# Designing an antibody against a DUF1232 protein

The target is a DUF1232 domain-containing protein from Alphaproteobacteria.

Target sequence: MTNPSTPTLKVEFELSESDLAFFRDRLDKAREDRADLDESRITAGVADMISKALASNPPEFVRSRLGQLGPLIGMLDDADWKLEGEDRERVLNALAYFSDPEDLIPDATPGIGYVDDAIMIELVAGGLAPELEAYADFVAHREDLKTPEATEMPPLEDVRKVMQNRMRRRRGRAKAGGSWGHSTGSVHHYF

Starting antibody Fv: VH: QVQLLQSGAELVRPGASVTLSCKASGYTFTGHAIHWVKQTPVRGLDWIGAFVPIASLSASNQKVKGRAILTADKSSSTAYMELRSLTSEDSAVYYCTRARGGTELDVWGTGTTVTVSS VL: DVLMTQTPLSLPVSLGGQASISCRSSQSLLYNNTYDLLEWYLQKPGQSPKLLIYKVSNRASGVPDRFSGSGSGTDFTLKISRVETEDLGVYYCFQSRQLPYTFGGGTKLEIK

Co-folded model of the target and the binder:
Amino acid sequence: MTNPSTPTLKVEFELSESDLAFFRDRLDKAREDRADLDESRITAGVADMISKALASNPPEFVRSRLGQLGPLIGMLDDADWKLEGEDRERVLNALAYFSDPEDLIPDATPGIGYVDDAIMIELVAGGLAPELEAYADFVAHREDLKTPEATEMPPLEDVRKVMQNRMRRRRGRAKAGGSWGHSTGSVHHYF
Amino acid sequence: QVQLLQSGAELVRPGASVTLSCKASGYTFTGHAIHWVKQTPVRGLDWIGAFVPIASLSASNQKVKGRAILTADKSSSTAYMELRSLTSEDSAVYYCTRARGGTELDVWGTGTTVTVSS
Amino acid sequence: DVLMTQTPLSLPVSLGGQASISCRSSQSLLYNNTYDLLEWYLQKPGQSPKLLIYKVSNRASGVPDRFSGSGSGTDFTLKISRVETEDLGVYYCFQSRQLPYTFGGGTKLEIK
Repeated sequence: MTNPSTPTLKVEFELSESDLAFFRDRLDKAREDRADLDESRITAGVADMISKALASNPPEFVRSRLGQLGPLIGMLDDADWKLEGEDRERVLNALAYFSDPEDLIPDATPGIGYVDDAIMIELVAGGLAPELEAYADFVAHREDLKTPEATEMPPLEDVRKVMQNRMRRRRGRAKAGGSWGHSTGSVHHYF
Repeated sequence: QVQLLQSGAELVRPGASVTLSCKASGYTFTGHAIHWVKQTPVRGLDWIGAFVPIASLSASNQKVKGRAILTADKSSSTAYMELRSLTSEDSAVYYCTRARGGTELDVWGTGTTVTVSS
Repeated sequence: DVLMTQTPLSLPVSLGGQASISCRSSQSLLYNNTYDLLEWYLQKPGQSPKLLIYKVSNRASGVPDRFSGSGSGTDFTLKISRVETEDLGVYYCFQSRQLPYTFGGGTKLEIK
């Protein structure tokens, strides 16, 4: 058997129940602290956190996770998406952890110091999967409307309503532990 | 050869808007934030804001909140700053600059002079 | 906002002499108990600013070792030994610990 090509390093984590409780507690603290912050400070704080994380020149798997915060901010700022009410608060609560460096998990090791925050991003994105999926589909439809072939496509406002209703239905099934059978309800509870 | 090529001088009227461009070359555009810095003789250097391409996010100085819109076009590796509702106090040289890892501004553009005159 | 106060505002020196520039911040620049987020920039006449020092004491690529930075918390110093004509210009300290990021007012290094 020939040697495989130069492989990338693959790293797997197992998170114990105490590890998950640790991350949940950090999210709860950030949610409580959020009551004192307006939306613009949350979004600016997330941008500041990402900038500082990049200063450590982190591995690509960390860099790609930092990028996943973009769509969450995008849906808050998107005037066509018109995210409001409880739907908006869920996204703001999820972002609160990343917006204040005093809430971040300290790490003295340069280059890998944001691995715990990358884990947190995965947990947050998982808890907001219905929101992220609906918004991605909405954005794709909006781009398709810009093409010459768009004359028979549904209006953007109708698609927004459909996608947000779908988002809410999927969110409700995830809380109930529905047909998927794999949800960790505690992550969804915190959002 | 990391370079930031800025757009040319702008002469604009009060109340108008201007969009400044900053074309990056010689590095992976999405790997670094782009910052904007204002310079006047009186106040020296003032940080305006930053755009973080990997997440399509920006942060800006509260002094320009709502007037400065920071964006980028990843396909052309170009960052933009639109500054709205201009007054004479916006007359300045505006630099774009690259952050090496996030906040260390290691490469600077040559600057764009904006003159706001009635 | 974090106020950055530089002294002196103007610093005449002899060629080959030593220069020392002070920067004080109104709040600690220590980030996450790891390092202080303070930088020094030089702007020569007619040029864009250039990074000299980051994280208090690390020289940027190509910066001679006659430039050294020190300090912690709220008090920081840039020292230049054996000043050369190419060192002349305006020096700025900069903090990126807290939004909005802020520059000091500048120190003009000039020949006596």

The site is largely helical, combining nonpolar A44, A47, I50 and I73 with charged D48, K52 and R63. Binder residues are marked HC (heavy chain) or LC (light chain), and unmarked residues belong to the target. Numbering is sequential along each chain. All structures and binding effects here are computed estimates, untested by experiment. Each round starts from the reference, the best design so far.

## Round 1

Problem: In CDR-H2, HC L57 rests against A47 and I73, and HC A59 against A44. Would I regret ordering HC L57N with HC A59T?

Solution: Probably; predicted binding gets worse. The variant cannot be placed reliably, so its contacts are unknown. Polar asparagine may suit this nonpolar patch poorly, or threonine may crowd A44.

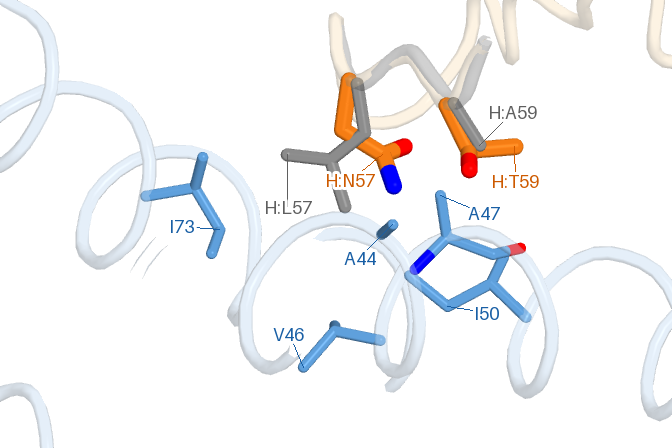
HC L57N and HC A59T overlaid on the reference pose near A44, A47 and I73, with old side chains gray, new ones orange and target residues blue. Dashes in these pictures mark polar contacts in a single prediction; some don't hold up in repeat predictions, and the text doesn't count them.

## Round 2

Problem: HC L57 contacts A47 and I73, while LC Y31, in CDR-L1, contacts K52 and P101. Could you advise whether HC L57I with LC Y31L weakens or strengthens the grip?

Solution: The pair strengthens the predicted grip, and both replacements enter the reference. HC I57 adds V46 to its partners, while LC L31 keeps only P101. Branching nearer the backbone may fit the nonpolar patch better, though either replacement could be responsible.

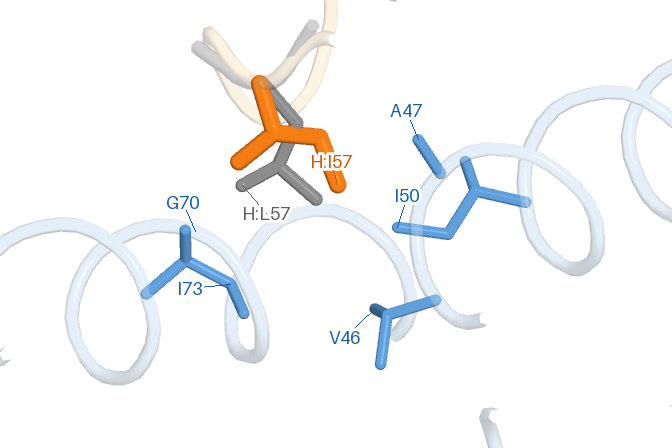
HC L57I beside V46, A47 and I73.

## Round 3

Problem: HC G31, in CDR-H1, grazes L54. LC N32 hydrogen-bonds to the P101 backbone and lies against E102. Would HC G31D with LC N32G tighten or loosen the grip?

Solution: Tighten it, by prediction, and both are carried forward. HC D31 forms a salt bridge with R63, while LC G32 has no lasting contact. The new charge pair plausibly outweighs the lost hydrogen bond.

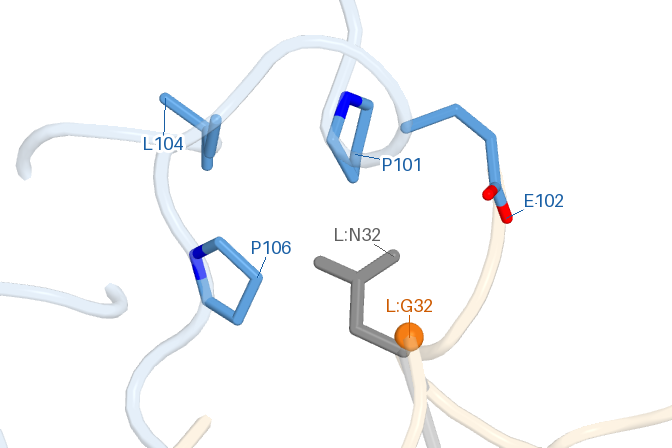
LC N32G near P101 and E102.

## Round 4

Problem: HC I57 meets V46, A47 and I73. HC G101, in CDR-H3, shares a backbone-to-backbone hydrogen bond with A55. What is the predicted effect of HC I57L with HC G101N?

Solution: Negative, and strongly so. HC L57 keeps the same partners, but HC N101 touches A55 without the hydrogen bond. Glycine may permit a backbone shape that this bond needs.

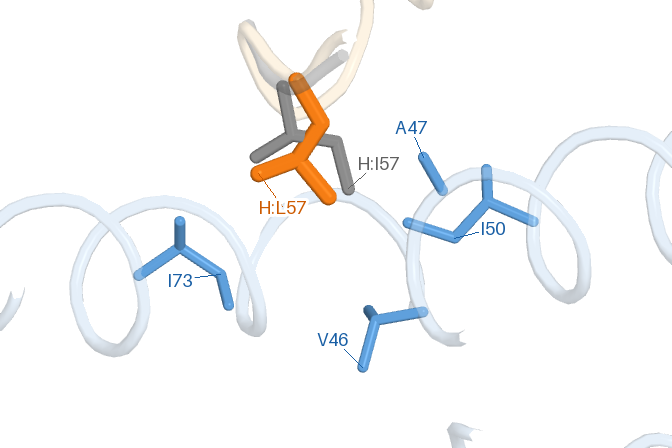
HC I57L beside V46, A47 and I73.

## Round 5

Problem: HC I57 sits on V46, A47 and I73, and LC Y35, in CDR-L1, brushes D107. True or false: relative to the reference, HC I57L with LC Y35F would favor binding.

Solution: False; the pair is expected to disfavor it. HC L57 retains its neighbors, LC F35 makes no consistent contact, and LC L31 gains K52. Leucine's shape or the missing tyrosine hydroxyl could matter, but the contacts give no clear explanation.

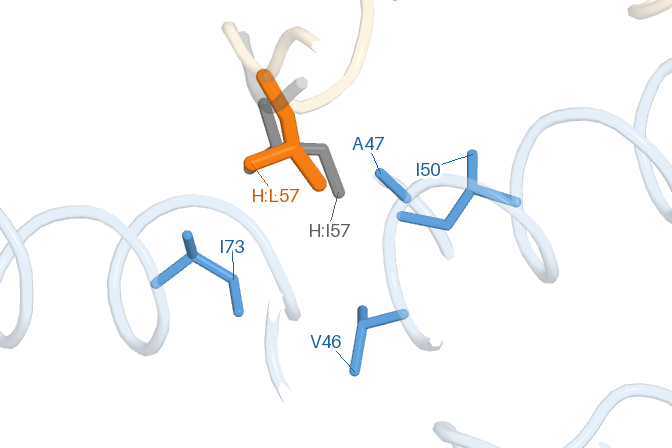
HC I57L among V46, A47, I50 and I73.

## Round 6

Problem: HC I57 touches V46, A47 and I73, while HC G102, in CDR-H3, skims S51, K52 and A55. Is HC I57L with HC G102L an order I'd regret?

Solution: Probably; computed binding is far worse, with no dependable bound arrangement. A leucine replacing glycine so near the helix may have no room.

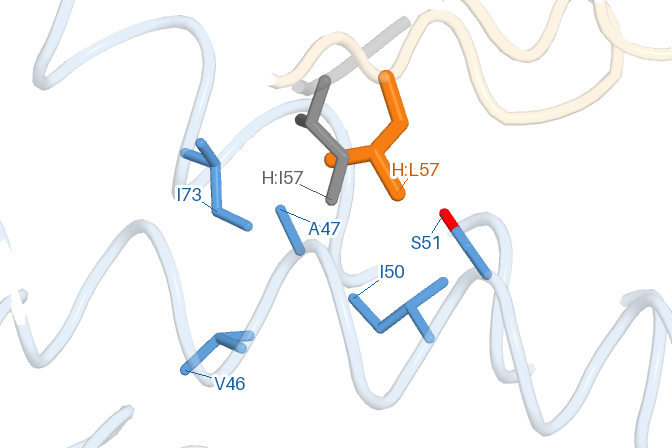
HC I57L near A47, I50, S51 and I73.

## Round 7

Problem: HC I54, in CDR-H2, leans on L54 and R63, and LC L31 now only grazes P101. Does HC I54V with LC L31Y weaken or strengthen the grip?

Solution: It weakens the modeled grip. LC Y31 reaches K52, but HC V54 only brushes I50, L54, R63 and G67. Valine may be too short to fill this space.

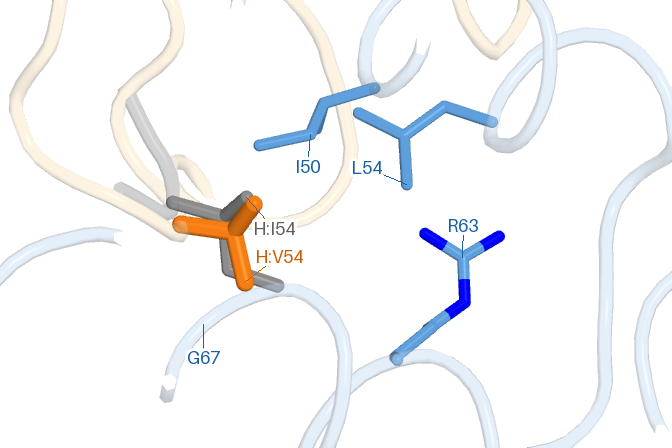
HC I54V facing I50, L54, R63 and G67.

## Round 8

Problem: HC G101 hydrogen-bonds to the A55 backbone, and LC L31 lightly touches P101. Would HC G101N with LC L31Y tighten or loosen the hold?

Solution: Loosen it, the prediction says. LC Y31 meets K52, while HC N101 again contacts A55 without the backbone bond. That recurring loss is a plausible cause, though neither replacement is tested alone.

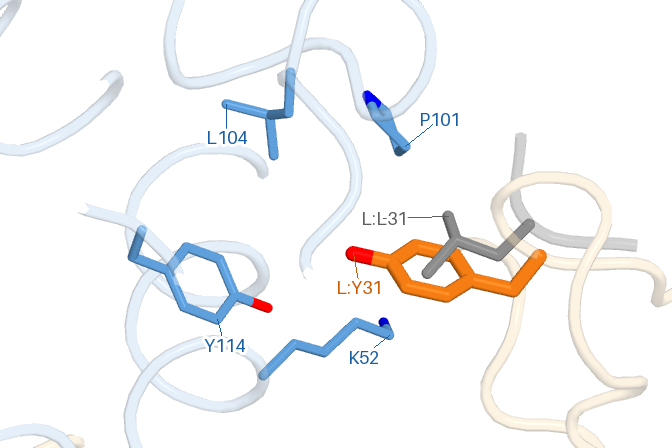
LC L31Y near K52 and P101.

## Round 9

Problem: HC I54 contacts L54 and R63, and LC Y35 skims D107. How should HC I54F with LC Y35F affect predicted binding?

Solution: Negatively. HC F54 adds L66 and G67, and HC Q62 gains a hydrogen bond to S40, but HC V52 loses I50 and LC F35 has no stable partner. The ring may displace neighboring packing, so extra contacts need not mean a better fit.

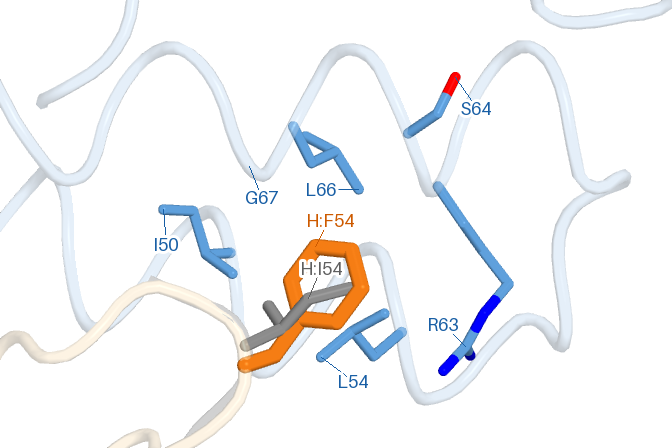
HC I54F beside L54, R63, L66 and G67.

## Round 10

Problem: HC I54 rests on L54 and R63, and HC G102 brushes S51, K52 and A55. True or false: HC I54V with HC G102L would favor binding over the reference.

Solution: False; predicted binding falls sharply, and no trustworthy pose emerges. HC I54V still allows a pose in round 7, so suspicion falls mainly on bulk at HC 102.

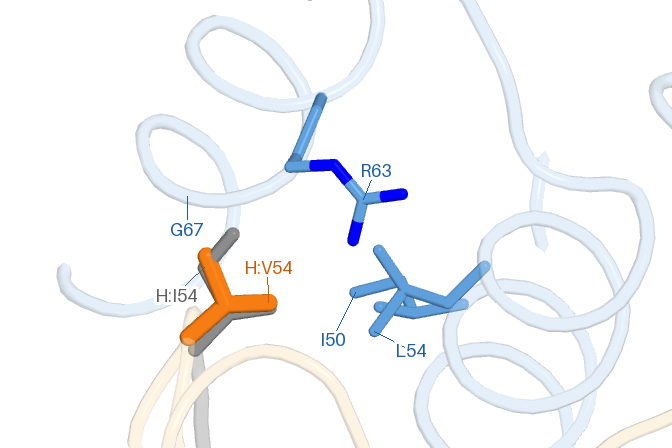
HC I54V near L54 and R63.

## Round 11

Problem: HC A33, in CDR-H1, just reaches S51, while HC I57 covers V46, A47 and I73. Would I regret ordering HC A33L with HC I57V?

Solution: No, predicted binding improves, and this becomes the reference. HC L33 settles against S51, and HC V57 trades V46 for T43. The HC G102 backbone now hydrogen-bonds to S51, while K52 gains contact with LC L31 and a hydrogen bond from the LC R97 backbone. Enlarging one side chain while trimming another may seat the helix more snugly.

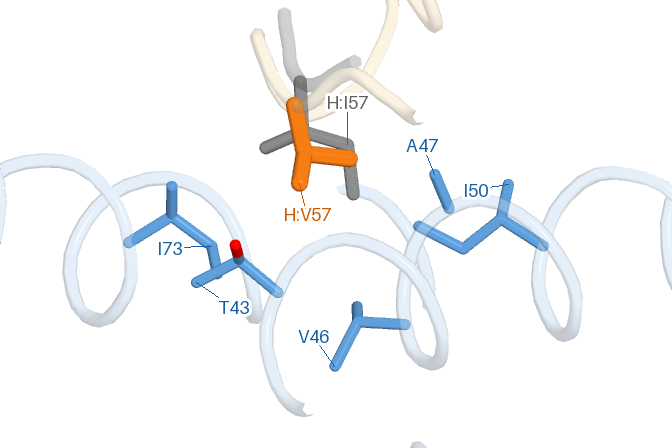
HC I57V beside T43, V46, A47 and I73.

## Round 12

Problem: In CDR-H2, HC V52 presses on A47 and I50, and HC S58 grazes T43, A44 and A47. Could you advise whether HC V52L with HC S58P weakens or strengthens the grip?

Solution: It greatly weakens the expected grip, leaving the binder's placement uncertain. Leucine may overfill the space, or proline may distort the loop.

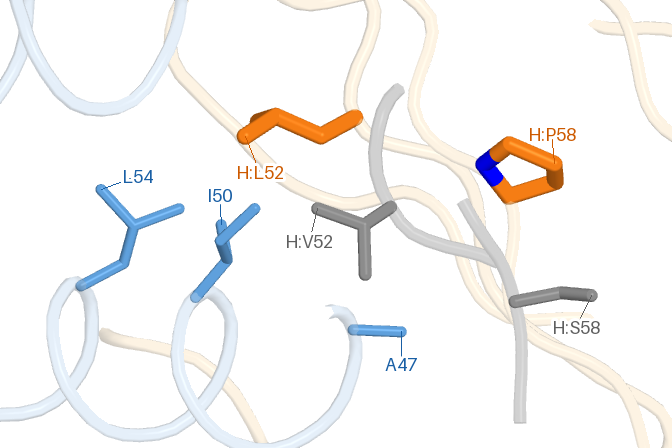
HC V52L and HC S58P with A47, I50 and L54.

## Round 13

Problem: HC I54 now contacts R63 and G67, and the HC G102 backbone bonds to S51. On this reference, would HC I54V with HC G102L tighten or loosen the grip?

Solution: Loosen it considerably, as computed, again without a credible pose. The newer reference seems no better able to accommodate leucine beside the helix.

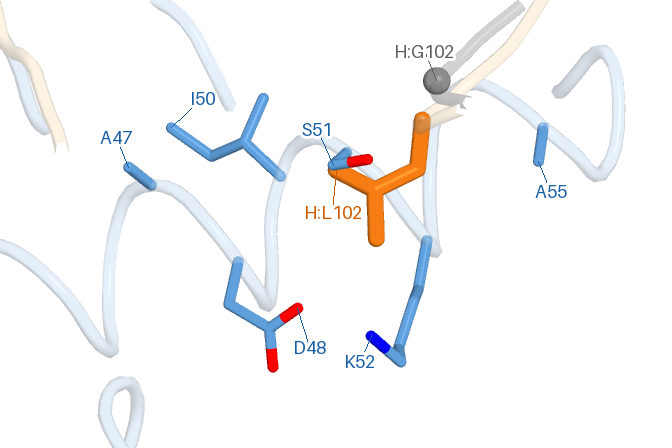
HC G102L overlaid on the reference pose near S51, K52 and A55.

## Round 14

Problem: HC T103, in CDR-H3, brushes S51, and LC S96, in CDR-L3, hydrogen-bonds to K52 through its backbone. What is the predicted effect of HC T103G with LC S96G?

Solution: Neutral, roughly, so the reference stays. LC G96 keeps the bond, which needs no side chain, and HC G103 has no persistent contact. S51 switches its hydrogen bond from HC G102 to LC Y101, and LC R97 approaches the like-charged K52. These shifts may be minor or may cancel.

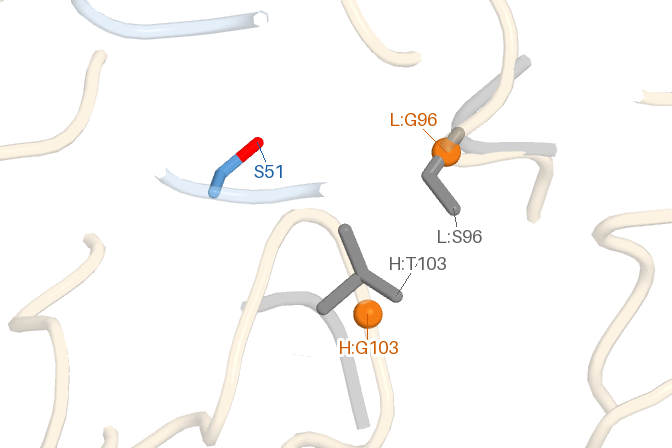
LC S96G and HC T103G with S51.

## Round 15

Problem: HC G101 skims L54 and A55, and the HC G102 backbone bonds to S51. True or false: relative to the reference, HC G101Y with HC G102V would favor binding.

Solution: False; modeled binding is far poorer, and the complex is too uncertain to interpret. Losing both glycines probably crowds the helix or restricts the loop's shape.

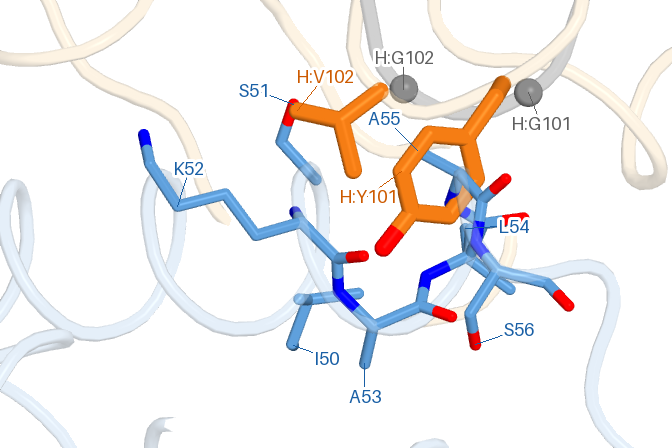
HC G101Y and HC G102V overlaid on the reference pose near S51, L54 and A55.

## Round 16

Problem: HC A55, in CDR-H2, lightly touches I50, L66, G70 and I73, while LC L31 lies against K52. Would I regret ordering HC A55W with LC L31Y?

Solution: Probably; predicted binding is much worse, with no reliable pose. LC Y31 permits a pose in earlier designs, so tryptophan crowding a confined space is the likelier cause.

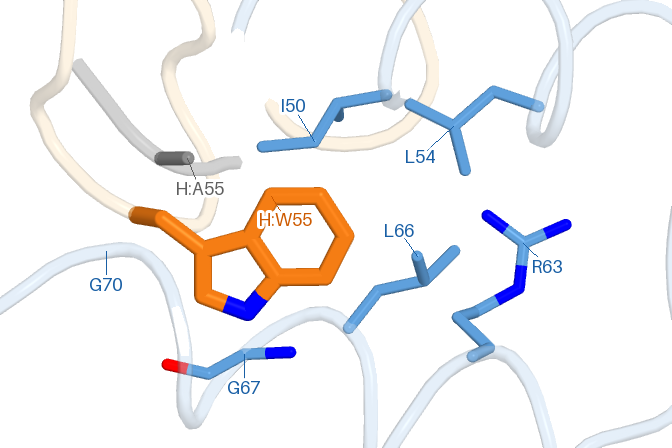
HC A55W near I50, L66 and G70.

## What the target wants

The best design comes from round 11: VH: QVQLLQSGAELVRPGASVTLSCKASGYTFTDHLIHWVKQTPVRGLDWIGAFVPIASVSASNQKVKGRAILTADKSSSTAYMELRSLTSEDSAVYYCTRARGGTELDVWGTGTTVTVSS VL: DVLMTQTPLSLPVSLGGQASISCRSSQSLLLGNTYDLLEWYLQKPGQSPKLLIYKVSNRASGVPDRFSGSGSGTDFTLKISRVETEDLGVYYCFQSRQLPYTFGGGTKLEIK

It carries HC G31D, HC A33L, HC L57V, LC Y31L and LC N32G. Its predicted binding is far better than the start's, with moderate confidence in the modeled interface. Because the replacements come in pairs, their individual contributions remain inferences.

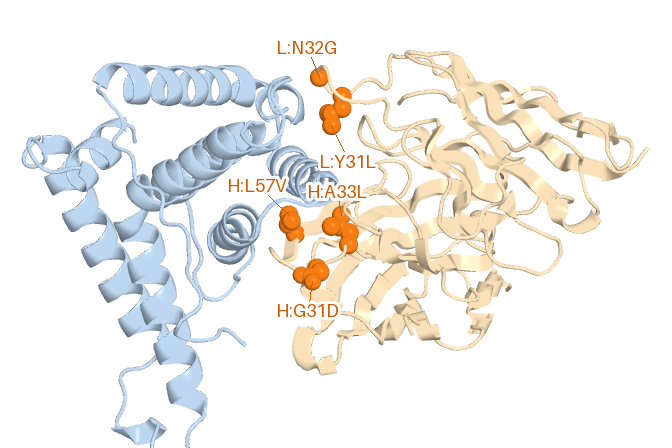
The final complex, with the target pale blue, the binder pale orange and side chains that differ from the start as orange spheres.

The predictions favor compact nonpolar side chains across CDR-H2: HC V52 on A47 and I50, HC I54 on R63 and G67, HC V57 on T43, A47 and I73, and HC A59 on A44. They also favor an acidic HC 31 opposite R63, with leucines at HC 33 against S51 and LC 31 against K52. In CDR-L3, the backbones of LC S96 and LC R97 hold K52, nonpolar LC L99 covers A44 and D48, and LC Y101 hydrogen-bonds to D48.

The predictions further favor keeping glycine at HC 101 and HC 102 and a small residue at HC 55. They disfavor the variants with leucine or asparagine at HC 57, valine or phenylalanine at HC 54, LC Y35F, a restored LC Y31, or HC V52L with HC S58P. Every one of the steepest predicted losses involves added bulk close to the target's helices.